# Substitutions in an antibody Fv against a Chryseobacterium CdiI protein

The target was a CdiI immunity protein domain-containing protein from Chryseobacterium.

Target sequence: MSFEKDFPRLVQFFGAYFPDADFEDLTDEEIVSEYVSKHKKYDNYQKIIQLIKDIEKLINNIDYYWEEVGDEANRYFENSQDALKWLNMIKKELEK

Starting Fv, with heavy (HC) and light (LC) chains each numbered sequentially: VH: QVQLVQSGAEVKKPGASVKVSCKGSGYTFKDYFVHWVRQAPGQRLEWIGEIYPERLLIKYNQKFKGRVTLTVDISASTAYMELSSLRSEDTAVYYCARLPLEELTLQLDIWGQGTLVTVSS VL: DVVMTQSPLSLPVTPGEPASISCRSSQSLVDEYGNTELNWYLQKPGQSPQLLIYGASNRFSGVPDRFSGSGSGTDFTLKISRVEAEDVGVYYCMQNVNGVVTFGQGTKVEIK

Co-folded model of the target and the binder:
Amino acid sequence: MSFEKDFPRLVQFFGAYFPDADFEDLTDEEIVSEYVSKHKKYDNYQKIIQLIKDIEKLINNIDYYWEEVGDEANRYFENSQDALKWLNMIKKELEK
Amino acid sequence: QVQLVQSGAEVKKPGASVKVSCKGSGYTFKDYFVHWVRQAPGQRLEWIGEIYPERLLIKYNQKFKGRVTLTVDISASTAYMELSSLRSEDTAVYYCARLPLEELTLQLDIWGQGTLVTVSS
Amino acid sequence: DVVMTQSPLSLPVTPGEPASISCRSSQSLVDEYGNTELNWYLQKPGQSPQLLIYGASNRFSGVPDRFSGSGSGTDFTLKISRVEAEDVGVYYCMQNVNGVVTFGQGTKVEIK
């Protein structure tokens, strides 16, 4: 099972919004808030809901995927609990 | 089998309201957006709005400016579209369609059979 | 709103011959990931619409391979390599790039 095959929308989202650390001065919360604002401008809740559902599925399987999450989002996680905390923050910002 | 079954045809007078039902079966109803689309005789398809039952997220086409109300009854696996202050130009076939969340792009994959609403004096 | 313009609006065809339908959008349908939010639907006489093509070029499950979609940005084409009698109806392009759904005028394909 590969992360890209199982979570293709998350791969796209992470690649576009969490590139190399040199890209933007925004916090991760601000990055997600900007994504939400962009899609809410057109009331495009479908894209936001798709990501939330993908994250919920990923969280239920985080012990298998946490390293790939770090690789795709250009983030260092010490363990699966660290990645889980980060993903819960992302989900919380998407739900605002 | 996955299907959407709509209520029967309606004949209404101008100024009245109509409520069309759309019952889903063969799938987990709350996990799919339901879209509403209408087609006046000889005209293009026109989007009315969408509802996501699980979170009660609703979006309307601005053209309908407070005349349309979308609701759901999850326990009955049924979506409803109510259109008020009916005019003769609201005569159309009204469709519901579902939107799966599994795909990379947006697809209305299953449609109801349509409900003819006729508005005449 | 994104305006969708189809041509031709009426397309009489001879069975076994190809058909081509154009759809143009008033703005790009390509999202930030490079996905194209353009679908094609067929509405056969007396029926509800059915999905044929999604993402500009992908055939929906069960759609015959004589149907193909192409295009990018603002210009899209649906082709039927050999029209069959069951292909008659009105073909619509649809977009949802920003969450507001709009359809083209429709192209009526009929046997001449």

All structures and outcomes here were computed, and none was tested experimentally.

## HC D31I + LC D31T

In a word, predicted binding was worse, and by a wide margin. Both aspartates had grazed target lysines, HC Asp31 at Lys53 and LC Asp31 at Lys47. The mutant could not be placed reliably, so lost charge complementarity was only a plausible explanation.

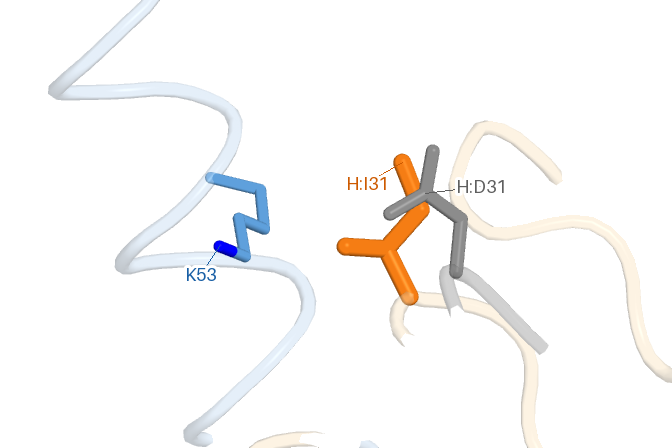
HC D31I beside target Lys53, with the old side chain gray, the new one orange and the target blue. Only one of the repeated predictions is pictured each time, with dashes for its possible hydrogen bonds; some don't hold up in repeat predictions, and the text doesn't count them.

## HC F33I + HC L99F + HC L101E + LC Y33W

Owing to these substitutions, the modelled complex weakened greatly. HC Phe33 and Leu99 had rested against target Gln46, HC Leu101 against target Gln50 and Lys53, and LC Tyr33 against target Gln12, Phe13 and Ala16. With so much altered and no dependable pose, I could not single out a cause.

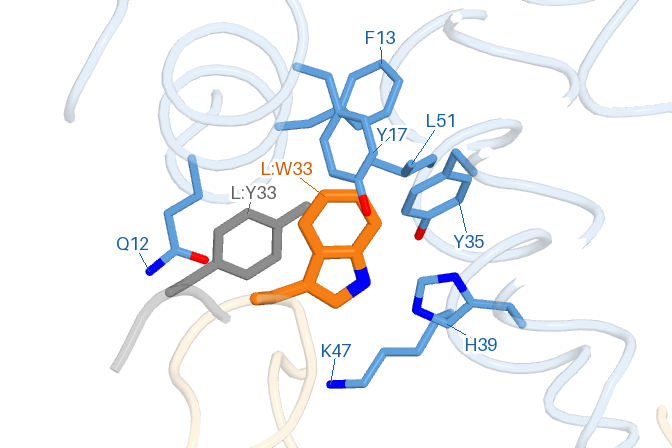
LC Y33W laid onto the earlier pose, near target Gln12, Phe13, Tyr17 and Tyr35.

## HC F33W + HC L57M

This mutant underperformed the current lead, still the starting Fv, in predicted binding. HC Phe33 had covered target Gln46 and Ile49, and HC Leu57 target Tyr45 and Ile49. A larger ring and a more flexible chain may have fitted that helix poorly, though the new geometry was uncertain.

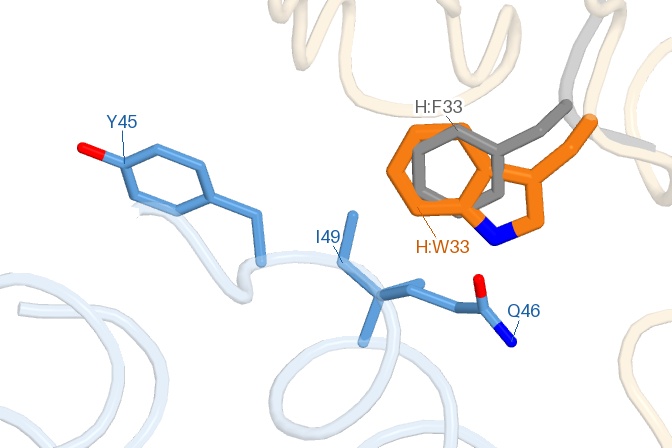
HC F33W with target Tyr45, Gln46 and Ile49.

## HC R55E + LC G99Q

I would sum up this prediction as far worse. HC Arg55 had formed salt bridges with target Glu56 and Glu95, so reversing its charge probably brought repulsion. LC G99Q also added bulk near target Asn44, and no trustworthy pose emerged to clarify either effect.

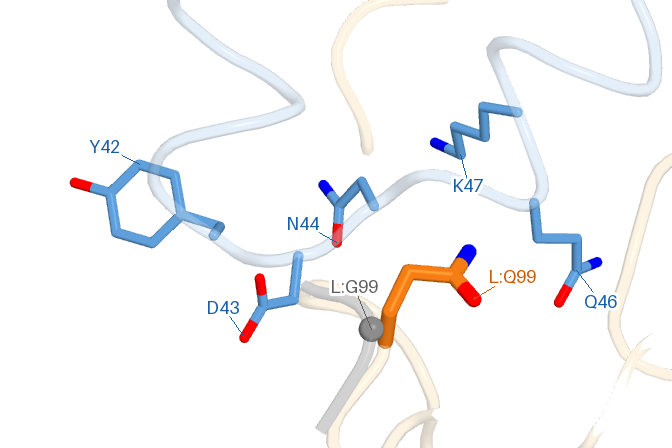
LC G99Q near target Tyr42, Asn44 and Gln46.

## HC D31N + HC E102D

With this pair, the complex was predicted to hold about as before, and the current lead stayed. HC Asn31 gave up a marginal contact with target Lys53, while HC Asp102 brushed target Arg9 as the glutamate had. These peripheral positions apparently tolerated conservative changes.

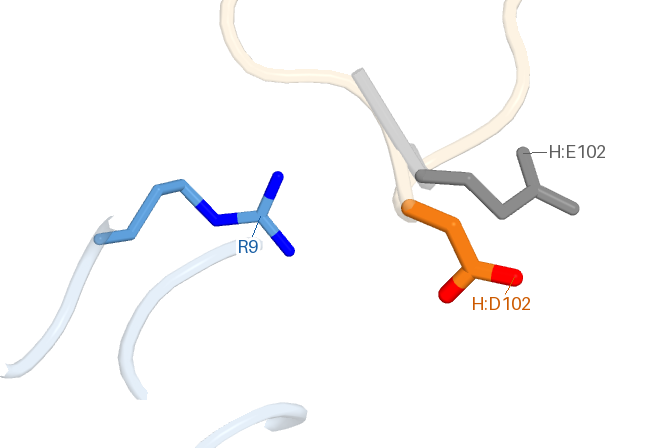
HC E102D beside target Arg9.

## HC L99S + LC E32D

The Fv carrying these substitutions fell far short of the current lead in computed binding. HC Leu99 had leaned on target Gln46, while LC Glu32 had hydrogen-bonded to target Tyr17 and paired with target Lys38. The shorter side chains perhaps could not reach, but their placement was unresolved.

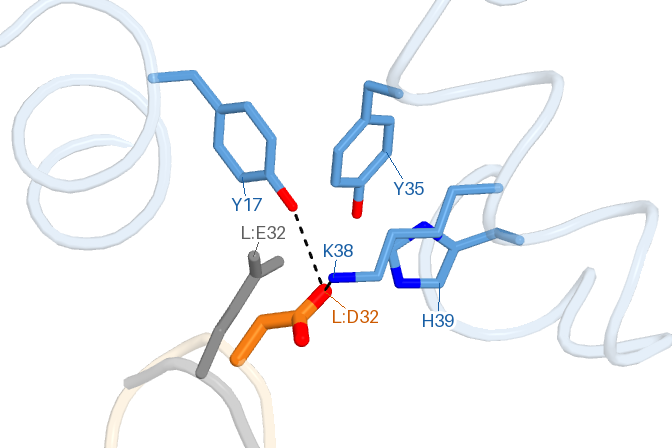
LC E32D with target Tyr17, Tyr35, Lys38 and His39.

## HC L104V + LC Y33F

In a word, predicted binding was better, and greatly so, making this mutant the current lead. HC Leu104 had touched target Pro8; valine also lay against target Arg9 and Gln12 and made a backbone hydrogen bond to target Lys47. LC Phe33 kept the tyrosine's contacts and added target Tyr17 and Tyr35, although LC Glu32 let go of target Tyr17.

Removing the hydroxyl may have let the ring settle among the target's aromatics, and the compact valine may have let CDR-H3 approach more closely. Neither was tested alone.

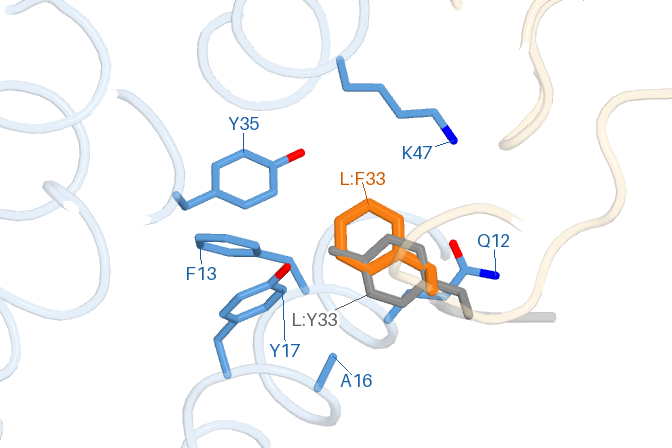
LC Y33F among target Gln12, Phe13, Ala16, Tyr17 and Tyr35.

## LC E32M + LC F33Y

These substitutions left the modelled complex much weaker. In the current lead, LC Glu32 hydrogen-bonded to target Tyr35 and His39; methionine merely rested against them. The restored LC Tyr33 hydrogen-bonded to target Tyr35 but lost packing against it and target Ala16 and Tyr17. The new bond apparently did not repay those losses.

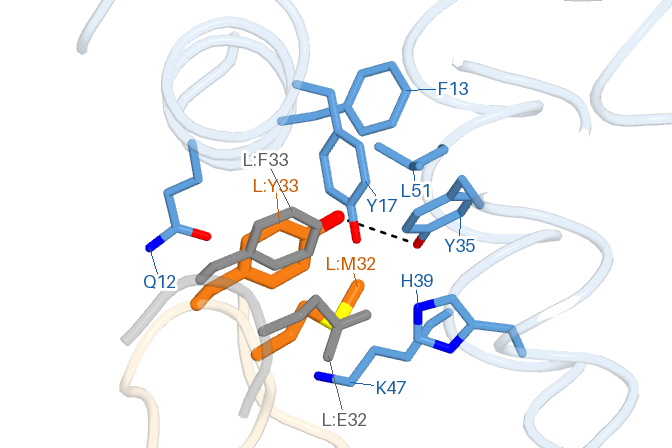
LC E32M + LC F33Y with target Phe13, Tyr17, Tyr35 and His39.

## HC D31W + HC L99Y

This mutant trailed the current lead badly in predicted binding and had no reliable pose. HC Asp31 had by now formed a salt bridge with target Lys53, which tryptophan could not replace. Tyrosine may also have been too bulky where HC Leu99 met target Gln46.

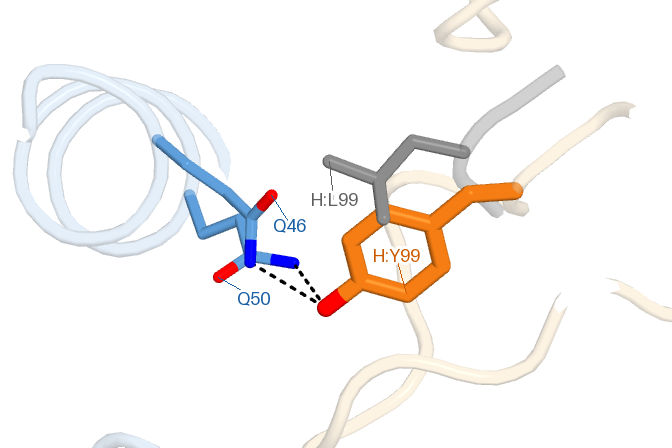
HC L99Y near target Gln46 and Gln50.

## HC E54D + LC E32Q

My short verdict on this prediction was much worse. HC Asp54 preserved the salt bridge to target Lys53, whereas LC Gln32 held target His39 but lost target Tyr35. Elsewhere, HC Asp31 and Leu99 lost their packing. I suspected the change at LC Glu32, though the pair did not isolate it.

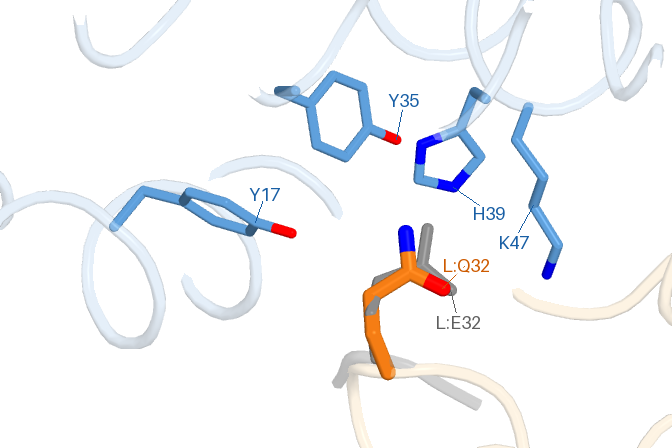
LC E32Q with target Tyr17, Tyr35, His39 and Lys47.

## HC V104N + LC N98L

Owing to this pair, the predicted complex weakened sharply. HC Asn104 only skimmed target Pro8, Arg9 and Lys47, where valine had been well seated, suggesting that a polar amide suited the spot poorly. LC Leu98, like the asparagine before it, made only glancing contact around target Asn44.

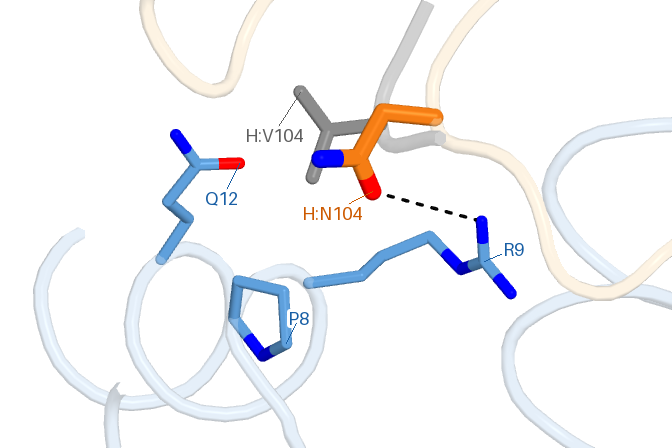
HC V104N beside target Pro8, Arg9 and Gln12.

## HC F33M + HC E54W + LC N35L + LC G99L

This Fv was expected to bind far less well than the current lead. HC Met33 retained target Gln46 but lost the ring's contacts with target Tyr45 and Ile49. HC Trp54 forfeited the salt bridge to target Lys53, and LC Leu35 the hydrogen bond to target Gln12. New packing of LC Leu99 against target Tyr42 and Asn44 evidently did not compensate.

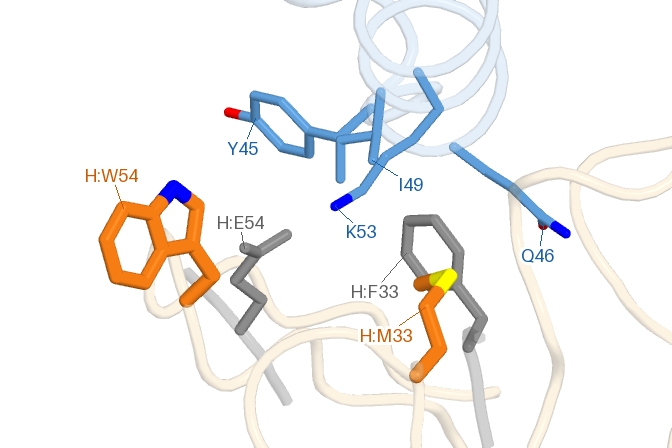
HC F33M + HC E54W with target Tyr45, Gln46, Ile49 and Lys53.

## HC R55H + HC L101S + HC L106F + LC N35D

Put briefly, computed binding was far worse. HC His55 lost the salt bridge to target Glu95, and HC Ser101 traded a backbone hydrogen bond to target Arg9 for contact with target Lys53. HC Phe106 kept target Gln46 but not Lys47, and LC Asp35 no longer hydrogen-bonded to target Gln12. Any of these could have contributed.

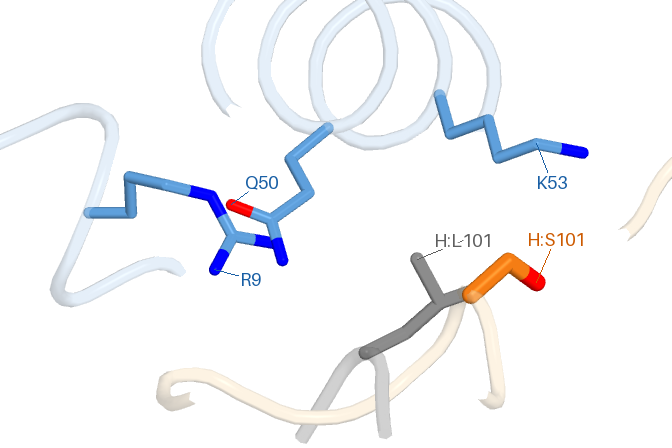
HC L101S near target Arg9, Gln50 and Lys53.

## HC L57I + HC P100N + LC F60Y + LC V101I

With these substitutions, the modelled complex strengthened, and the mutant became the current lead. HC Ile57 covered target Tyr45 and Ile49 as leucine had. HC Asn100 lost the proline's backbone hydrogen bond to target Gln50, and neither LC position touched the target steadily before or after, so the direct contacts did not explain the gain.

The effect may have been indirect. HC Glu50 replaced HC His35 in hydrogen-bonding to target Gln46, HC Arg55 reached target Ile52, and HC Lys59 regained a hydrogen bond to the backbone of target Asp43.

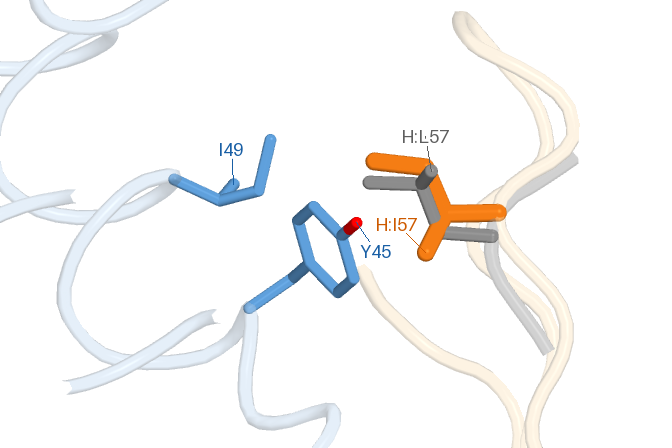
HC L57I with target Tyr45 and Ile49.

## HC E103Y + LC F33Q

The Fv carrying this pair underperformed the current lead in predicted binding. LC Gln33 touched only target Gln12, giving up the aromatic patch, and HC Tyr103 kept the backbone hydrogen bond to target Gln50 but lost the one to target Arg9. Either loss could have mattered.

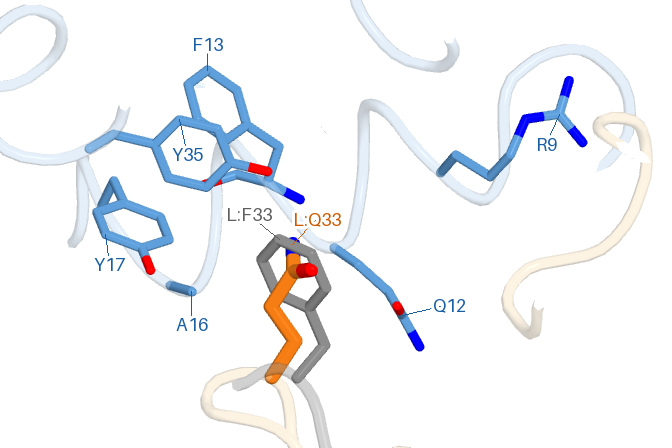
LC F33Q among target Gln12, Phe13, Ala16, Tyr17 and Tyr35.

## The final design and what the target favored

The best design carried HC L57I + HC P100N + HC L104V + LC Y33F + LC F60Y + LC V101I. It was predicted to bind far better than the starting Fv, with a confidently modelled interface.

Final sequence: VH: QVQLVQSGAEVKKPGASVKVSCKGSGYTFKDYFVHWVRQAPGQRLEWIGEIYPERLIIKYNQKFKGRVTLTVDISASTAYMELSSLRSEDTAVYYCARLNLEEVTLQLDIWGQGTLVTVSS VL: DVVMTQSPLSLPVTPGEPASISCRSSQSLVDEFGNTELNWYLQKPGQSPQLLIYGASNRYSGVPDRFSGSGSGTDFTLKISRVEAEDVGVYYCMQNVNGVITFGQGTKVEIK

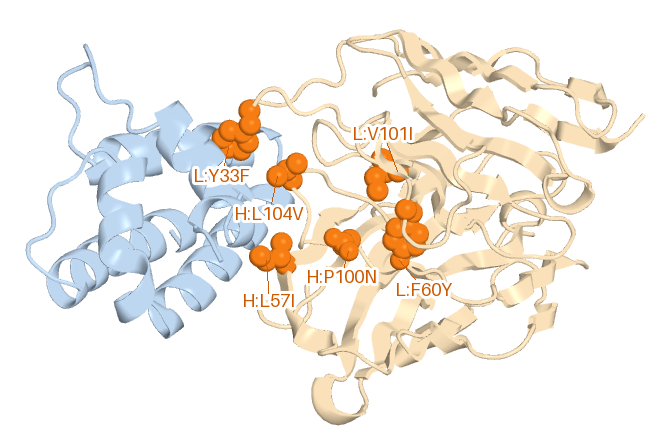
The final complex, with the target pale blue, the Fv pale orange and side chains that differ from the start as orange spheres.

Because substitutions always came in groups, preferences at single positions remained inferences. The predictions favored phenylalanine at LC 33, against target Phe13, Ala16, Tyr17 and Tyr35, and a compact hydrophobic residue at HC 104, beside target Pro8. Along the target helix from Tyr45 to Gln50, they favored HC Phe33 supported by aliphatic side chains at HC 57, 99, 101 and 106.

Around this packing, they favored specific polar partners: HC Arg55 for target Glu56 and Glu95, LC Glu32 for target Tyr35 and His39, LC Asn35 for target Gln12, and acidic residues near target Lys47 and Lys53. They argued against replacing LC Glu32 even conservatively, removing the positive charge at HC 55, resizing HC Phe33 or Leu99, and putting polar side chains at HC 104 or LC 33.